# Designing a minibinder against a glutathione peroxidase

A protein surface made mostly of loops poses an awkward chemical problem. Nonpolar side chains lie among polar groups and exposed backbone, and a binder must cover the former without stripping the latter of their hydrogen bonds. The target here, a glutathione peroxidase from Microbacteriaceae, presented such a site.

Target sequence: MLINNSLTMLDGSKKNVHDFSGGLLMVVNVASRCGLSPQYETLEAMQKKYSSRGFTVLGVPSGTFMQELKSNDDISDYCSTTWGVTFPMLEKADVNGRKRHPLYKELVKTKDGMGLAGPVMWNFEKFLVAPDGKIMRFRPQTKPDSEEIIAAIEANLPR

Starting minibinder, 64 residues: MTAKEILEKLARTGEITADGMMQILIELKQAQKDGDKEQLEIIKEGLIRANNPVVYNIYEEELQ

Computed backbone of the complex, before any changes:
């Protein structure tokens, strides 16, 4: 179970981590200027496909890998106009290092499918947080609609 | 490509991919598991020679 940290969203609104409890949550660090940024489109498609079954994508814009826009407004404009993103997004945050968002202090303890925990390795790393509190980790090159991720979503949707 | 080769390319070109980042992590963790101090030193030296703070900082905690 994740700690119930407060969250500031990209639009300035306030939420808590546990506002997403009871569903299946995919937390993904994202960046506008990354070669993997087409994954935004795939993430939005997955959100639409599974939202009625309790699945939510939570995007975390991050400059940690030096490929994000400077302001929250520019990030918001980019995501909506370029990729049609409608899933919730946090305000820009760090995902590695001493100043990382508290959410990532917990998430990085999760082992991936090869048994490797540790820092976020690039943009578009995915953490799937199940309703029972189990966390699964998928590395940046694993596409959001890969067989591996779809199987994990189907196995962990509420009910 | 091996972690050594990836780091040498990073030093030469400034280019690295997400797959390259993962390969370095895989080899680093395997070397730690095996107690392979020579491999750990190769990776550490490669990171230093590549002189890329973004990449170095990712592995800094893992090397400690």
């Amino acid at each position: 179970m994740l700690i119930n940290n407060s969250l500031t969203m990209l639009d300035g609104s306030k939420k808590n981590v546990h506002d997403f409890s009871g569903g299946l949550l995919m937390v993904v660090n994202v960046a506008s200027r990354c070669g993997l940024s087409p994954q935004y489109e795939t993430l939005e498609a997955m959100q639409k496909k599974y939202s009625s079954r309790g699945f939510t994508v939570l995007g975390v814009p991050s400059g940690t890998f030096m490929q994000e826009l400077k302001s929250n407004d520019d990030i918001s404009d980019y995501c909506s106009t370029t990729w049609g993103v409608t899933f919730p997004m946090l305000e820009k945050a760090d995902v590695n290092g001493r100043k990382r968002h508290p959410l990532y202090k917990e998430l990085v303890k999760t082992k991936d499918g090869m048994g490797l925990a540790g820092p976020v390795m690039w943009n578009f790393e995915k953490f799937l947080v199940a309703p029972d509190g189990k966390i699964m980790r998928f590395r940046p090159q694993t596409k959001p609609d890969s067989e591996e991720i779809i199987a994990a979503i189907e196995a962990n949707l509420p009910r | 490509m091996t972690a050594k080769e990836i780091l040498e390319k990073l030093a030469r070109t400034g280019e690295i991919t997400a797959d390259g980042m993962m390969q370095i992590l895989i080899e680093l963790k395997q070397a730690q598991k095996d107690g392979d101090k020579e491999q750990l030193e190769i990776i550490k030296e490669g990171l230093i020679r590549a002189n890329n703070p973004v990449v170095y900082n990712i592995y800094e905690e893992e090397l400690q």

All structures and outcomes were predicted by computation, and none was measured experimentally.

The starting binder used two helices. From helix 2, Ala18, Met21, Met22 and Leu25 covered a patch formed by target Met121, Trp122, Arg139 and Gln141, while Ile26 and Lys29 met target Met114 and Leu116. From helix 4, Val54, Ile58, Tyr59 and Glu62 lay across target Phe65, Met66, Pro119 and Met121. A script chose the swaps, and each variant was made from and compared with the incumbent, the best design so far.

## I58T

This variant ranked far lower than the starting design. Binder Ile58 had rested against target Phe65 and Met121, and with threonine no reliable binding arrangement was predicted. The smaller, more polar side chain probably removed nonpolar contact on which this design depended.

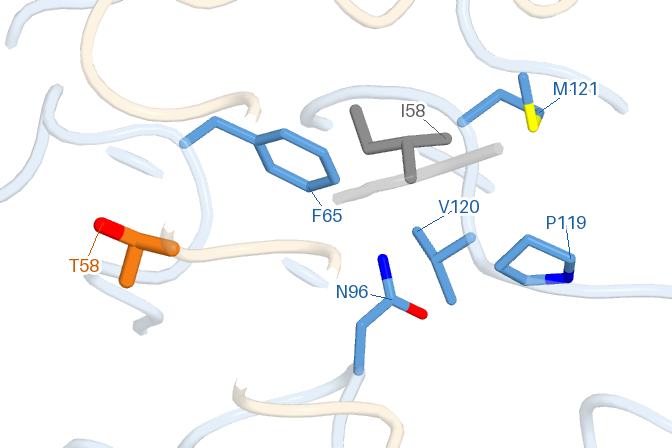
I58T laid onto the earlier pose, with the old side chain gray, the new one orange, and target residues including Phe65 and Met121 blue. Only one of the repeated predictions is pictured each time, with dashes for its possible hydrogen bonds; only those that persist from model to model count as bonds in the text.

## M22I and E61Q

Together these swaps ranked lower. Binder Met22 had lain against target Met121 and Arg139, whereas Glu61 only grazed target Arg100. The variant could not be placed with confidence. Branched isoleucine may lack methionine's flexible reach, although the two effects were not separated.

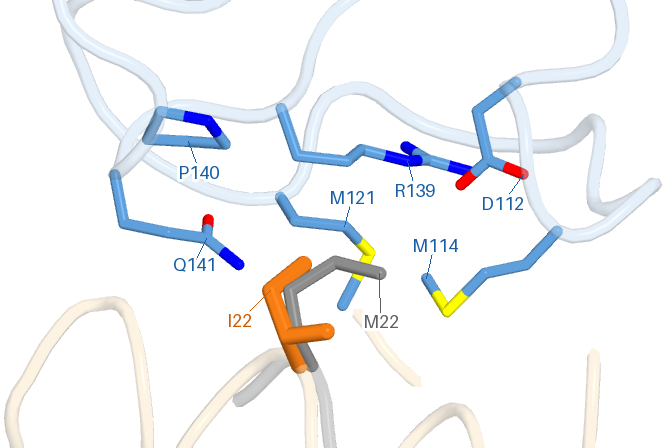
M22I beside target Met114, Met121 and Arg139.

## M22E and Y59F

A far lower ranking followed this pair, and the binding geometry became uncertain. Both binder positions had contacted target Met121. Phenylalanine preserved the aromatic ring, so a charge beside that methionine was the likelier problem, even with target Arg139 nearby.

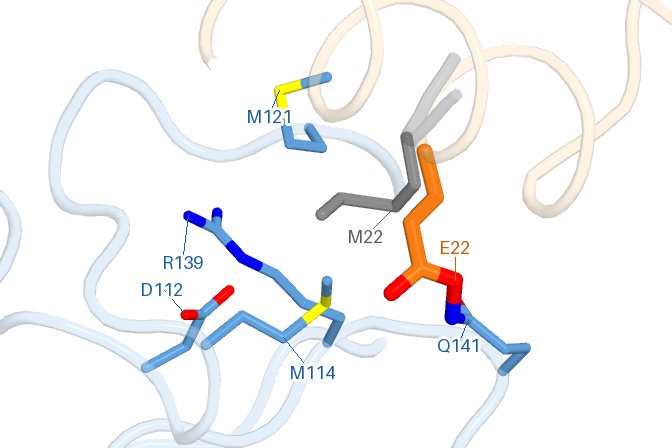
M22E near target Asp112, Met121 and Arg139.

## V54S

Serine at binder position 54 ranked far lower. Valine had sat against target Phe65 and Met66, and without it no dependable pose emerged. A small hydroxyl-bearing side chain presumably covered these greasy neighbours poorly.

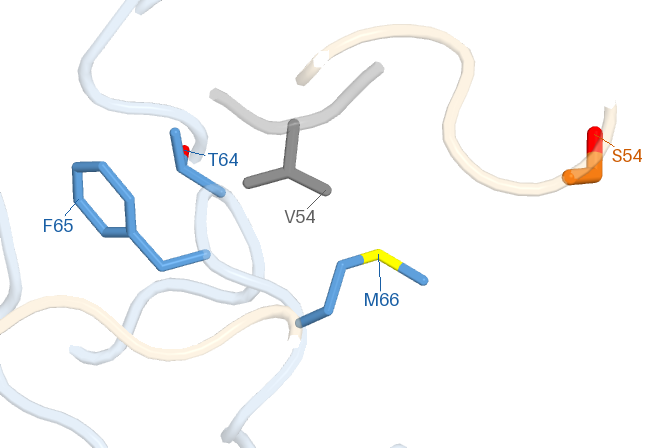
V54S laid onto the earlier pose, beside target Thr64, Phe65 and Met66.

## L25W and E61Q

This variant ranked far higher and became the incumbent, carrying both swaps forward. Binder Leu25 had reached only target Met121. Tryptophan also spread across target Leu116, Gly118 and Pro119 and hydrogen-bonded to the backbone of Ala117. An indole suits such a loop because it combines a broad nonpolar face with an NH donor.

Binder Ile26 gained target Leu116, while binder Met21 and Glu62 lost target Met121 and Pro119, respectively. Binder Gln61 made no lasting contact, which pointed to tryptophan as the likelier contributor.

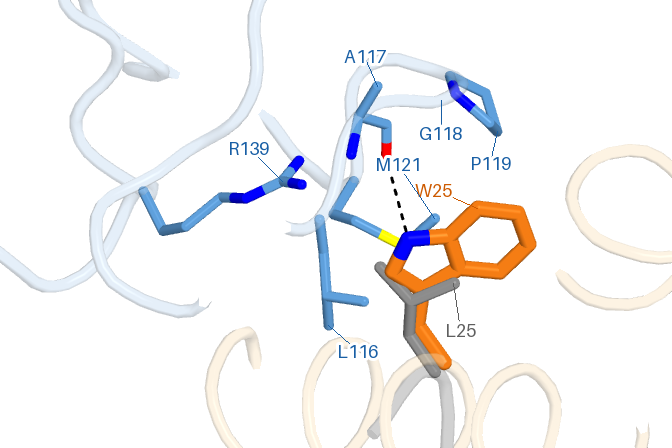
L25W against target Leu116, Ala117, Gly118, Pro119 and Met121.

## V54N and I58A

The double swap ranked lower than the new incumbent. Binder Asn54 kept target Met66 but lost Phe65, and Ala58 merely brushed the surface. Elsewhere, binder Ile16 gained target Trp122 and binder Met21 regained target Met121, while Ile26 left target Leu116. The gains apparently did not repay the thinner packing along helix 4.

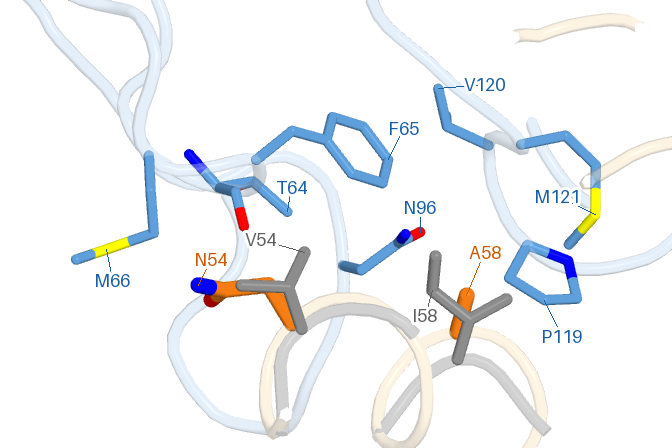
V54N and I58A with target Phe65, Met66, Pro119 and Met121.

## D19N

The ranking was essentially unchanged, and the incumbent stayed. Aspartate and asparagine at binder position 19 both lay against target Gln141, suggesting that the negative charge contributed little.

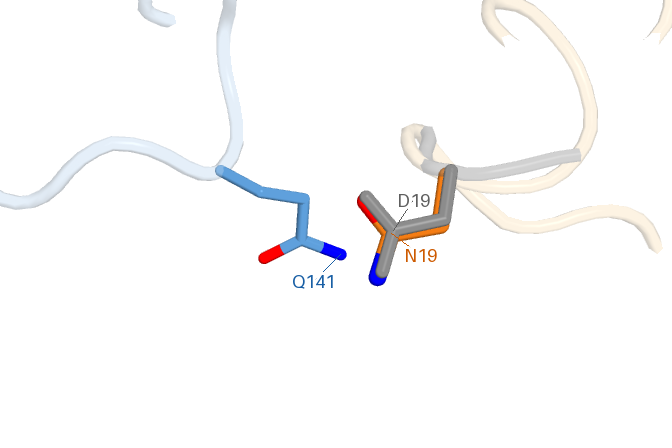
D19N next to target Gln141.

## W25M

Replacing the binder's tryptophan sent the ranking far lower. Methionine still met target Pro119 and Met121, but lost Leu116, Gly118 and the hydrogen bond to Ala117. Binder Ile26 also lost target Leu116. Because Gln61 remained in the binder, this variant isolated the importance of Trp25.

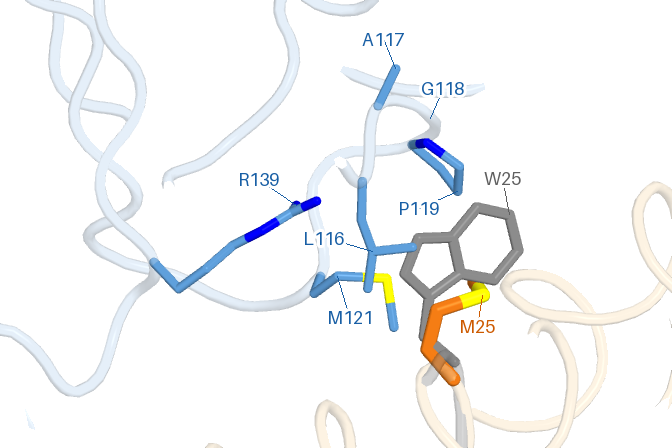
W25M beside target Leu116, Ala117, Pro119 and Met121.

## M22E and Y59H

These swaps ranked far lower, and no convincing complex was predicted. Binder Met22 and Tyr59 had both bordered target Met121. Making its surroundings more polar probably hindered its burial, though either swap could have been responsible.

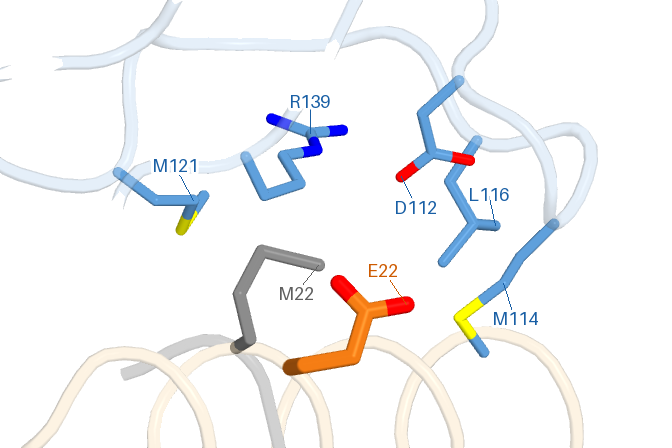
M22E laid onto the earlier pose, near target Met114, Met121 and Arg139.

## L10F

This swap in binder helix 1 ranked far lower. Neither leucine nor phenylalanine made persistent contact with the target, so the contacts did not explain the result. The larger ring may have disturbed the binder's own packing.

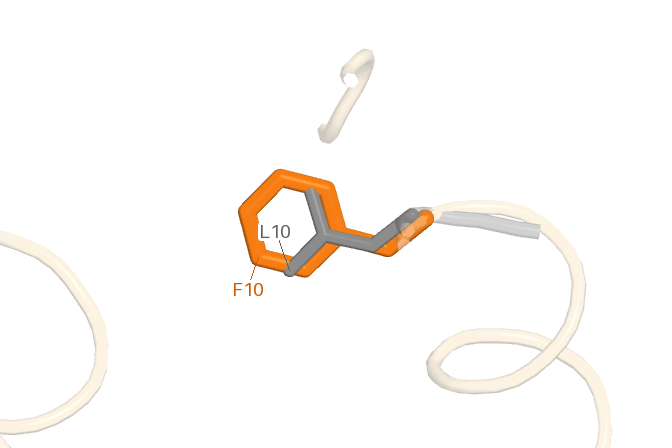
L10F, with no target residue close enough to be drawn.

## A18E and Y59L

The pair ranked far lower than the incumbent. Binder Ala18 had fitted against target Trp122, Pro140 and Gln141; glutamate kept only Trp122 and reached target Leu36. Binder Leu59 still met target Met121.

Although binder Val54 and Ile58 gained target Trp122, Trp25 lost its hydrogen bond, and both it and Ile26 lost target Leu116. The larger, charged residue at 18 may have shifted the whole binder, but the loss of the tyrosine could also have mattered.

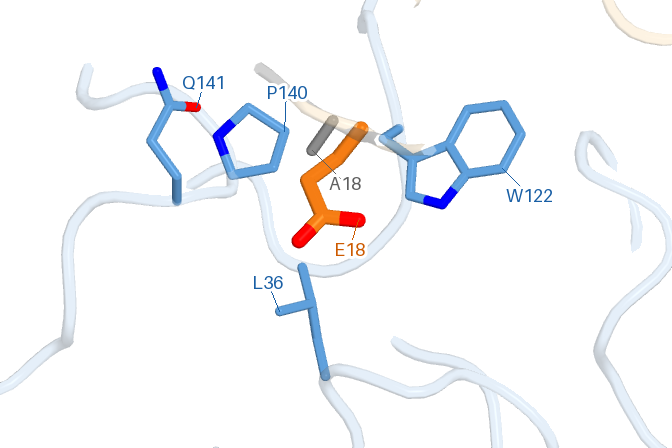
A18E among target Leu36, Trp122, Pro140 and Gln141.

## M22Q and I58W

This combination ranked far lower and left the binder's placement unresolved. Both original residues had touched target Met121. Glutamine added polarity and tryptophan added bulk, so poor burial and crowding were both plausible causes.

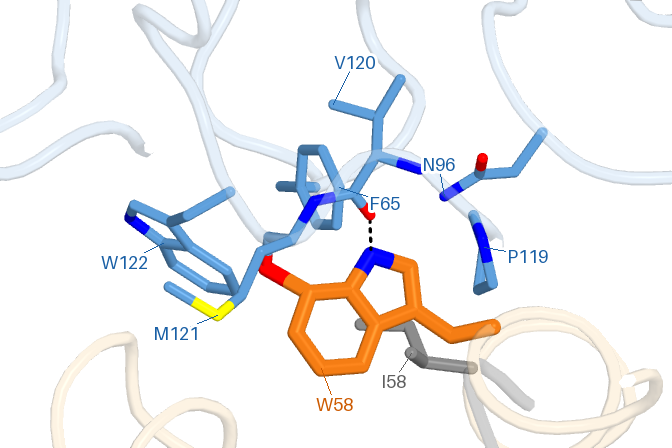
I58W near target Phe65, Met121 and Trp122.

## I58T

Made on the incumbent containing Trp25 and Gln61, this swap ranked higher and was carried forward. Binder Thr58 kept target Met121 and exchanged Phe65 for Pro119, while binder Ile26 lost target Leu116.

The same swap had ranked far lower in the starting design. Perhaps Trp25 now anchored the complex well enough for a smaller residue to settle against the loop, although the contacts did not fully explain the gain. A swap's value depended on its background.

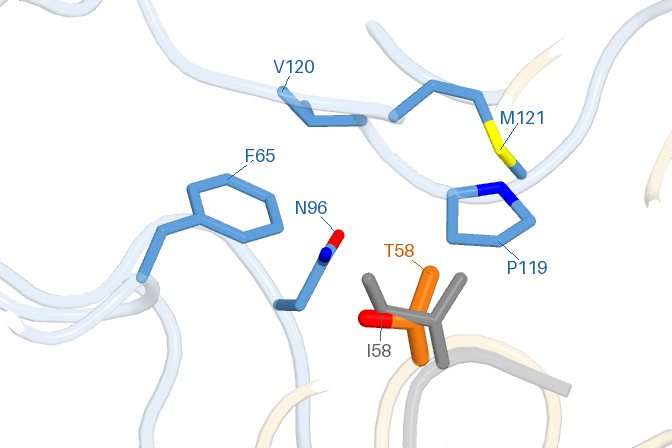
I58T with target Phe65, Pro119 and Met121.

## M21A

Trimming binder Met21 to alanine gave a far lower ranking. Methionine had spanned target Met121 and Trp122, and the variant had no trustworthy pose. A methyl group was probably too short to fill that space.

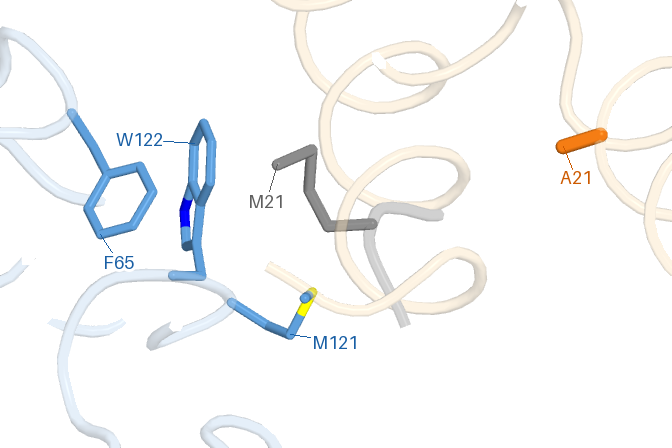
M21A laid onto the earlier pose, facing target Phe65, Met121 and Trp122.

## V54I and T58S

The variant with both swaps ranked far lower. Binder Ile54 added target Trp122 to Phe65 and Met66. Binder Ser58 gave up target Pro119 and Met121 for a hydrogen bond to Asn96, and binder Glu60 gained target Gly97 and a hydrogen bond to the Arg98 backbone. The new polar contacts apparently could not offset lost packing at 58, extra bulk at 54, or both.

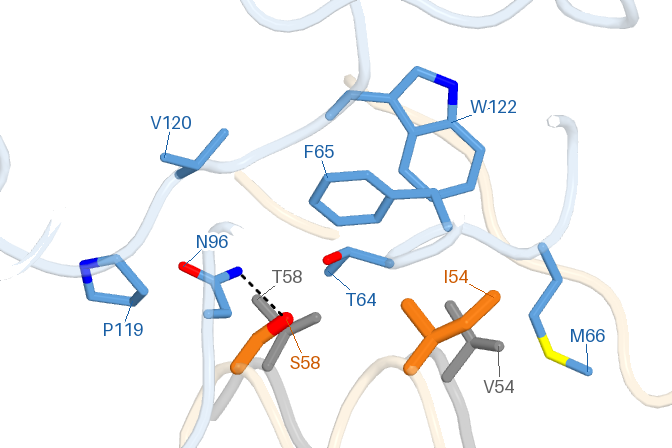
V54I and T58S near target Phe65, Met66, Asn96 and Trp122.

## V54L

Leucine ranked lower than valine at binder position 54. It retained target Phe65 and Met66 and also reached Trp122, so additional contact did not ensure improvement. Valine's compact shape may simply have fitted better.

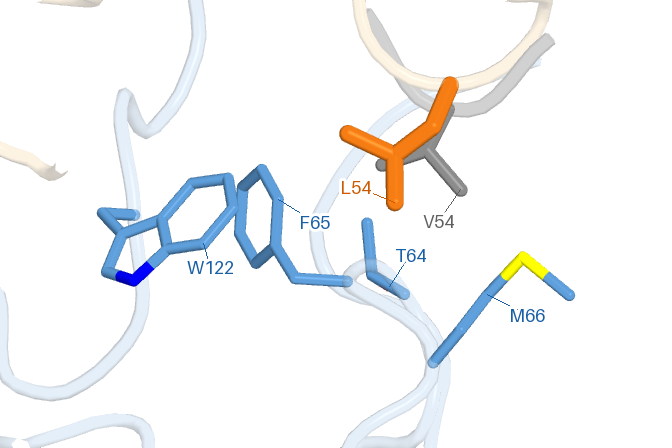
V54L beside target Phe65, Met66 and Trp122.

## D19T

This variant ranked about level with the incumbent and was not adopted. Binder Thr19 only skimmed target Gln141, against which aspartate had rested, suggesting that this contact was dispensable.

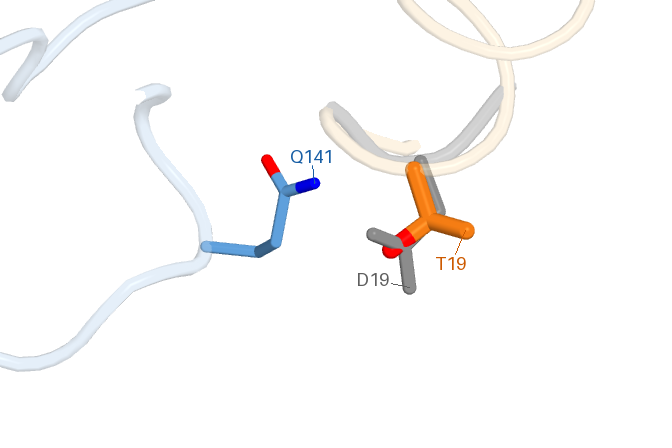
D19T near target Gln141.

## A18M and W25I

These swaps placed the design far lower. Binder Met18 added target Met121 to Trp122 and Pro140, and binder Glu62 regained target Pro119. Binder Ile25, however, kept only target Met121 and had no side-chain donor for the backbone hydrogen bond. Given the W25M result, losing the indole was the likely main cost.

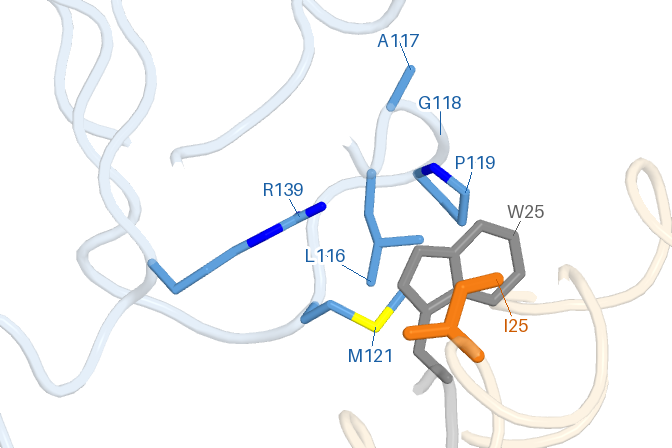
W25I beside target Leu116, Ala117, Pro119 and Met121.

## D19Y and M22W

With these two aromatic residues, the design ranked far lower. Binder Tyr19 lost steady contact with the target, while Trp22 kept target Arg139 but traded Met121 for Met114 and Gln141. Since position 19 had tolerated smaller swaps, uncovering target Met121 was the more plausible cause.

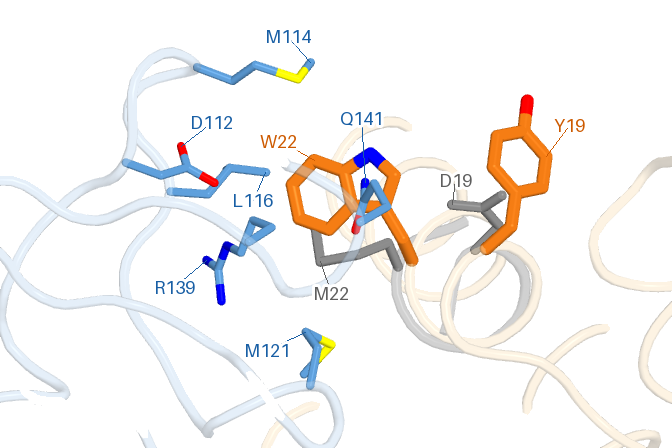
D19Y and M22W with target Met114, Met121, Arg139 and Gln141.

## The final design and what the target favors

The best design carried L25W, I58T and E61Q. It ranked far higher than the start, and its interface was predicted with confidence.

Final sequence: MTAKEILEKLARTGEITADGMMQIWIELKQAQKDGDKEQLEIIKEGLIRANNPVVYNTYEQELQ

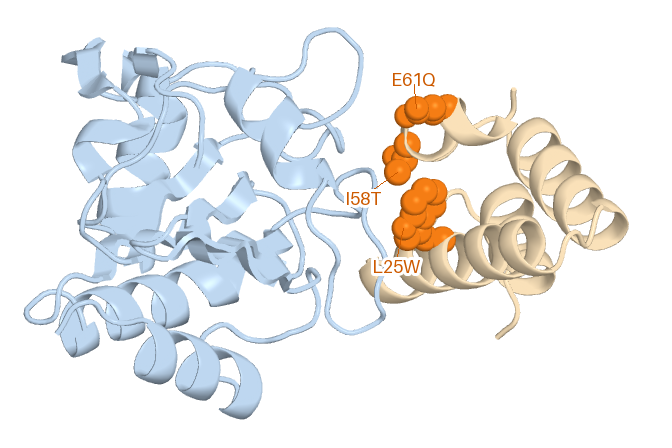
The final complex, with the target pale blue, the binder pale orange and the side chains changed from the start as orange spheres.

The predictions favored a binder that surrounded target Met121 with largely nonpolar side chains. On binder helix 2, this meant tryptophan at 25 to cover the adjoining target loop and hydrogen-bond to its backbone, methionine at 21, and probably methionine at 22 and a small alanine at 18. On helix 4, it meant compact valine at 54 against target Phe65 and Met66, and threonine at 58 once Trp25 and Gln61 were present. Binder Tyr59 completed the enclosure, though like positions 18 and 22 it was changed only in pairs. Position 19 tolerated small polar alternatives.

The predictions disfavored shortening binder Met21, replacing Trp25, making position 54 polar or larger, and putting phenylalanine at 10. Variants with charge or extra bulk at 18 or 22 also ranked far lower, as did one that gained hydrogen bonds while giving up packing against target Pro119 and Met121.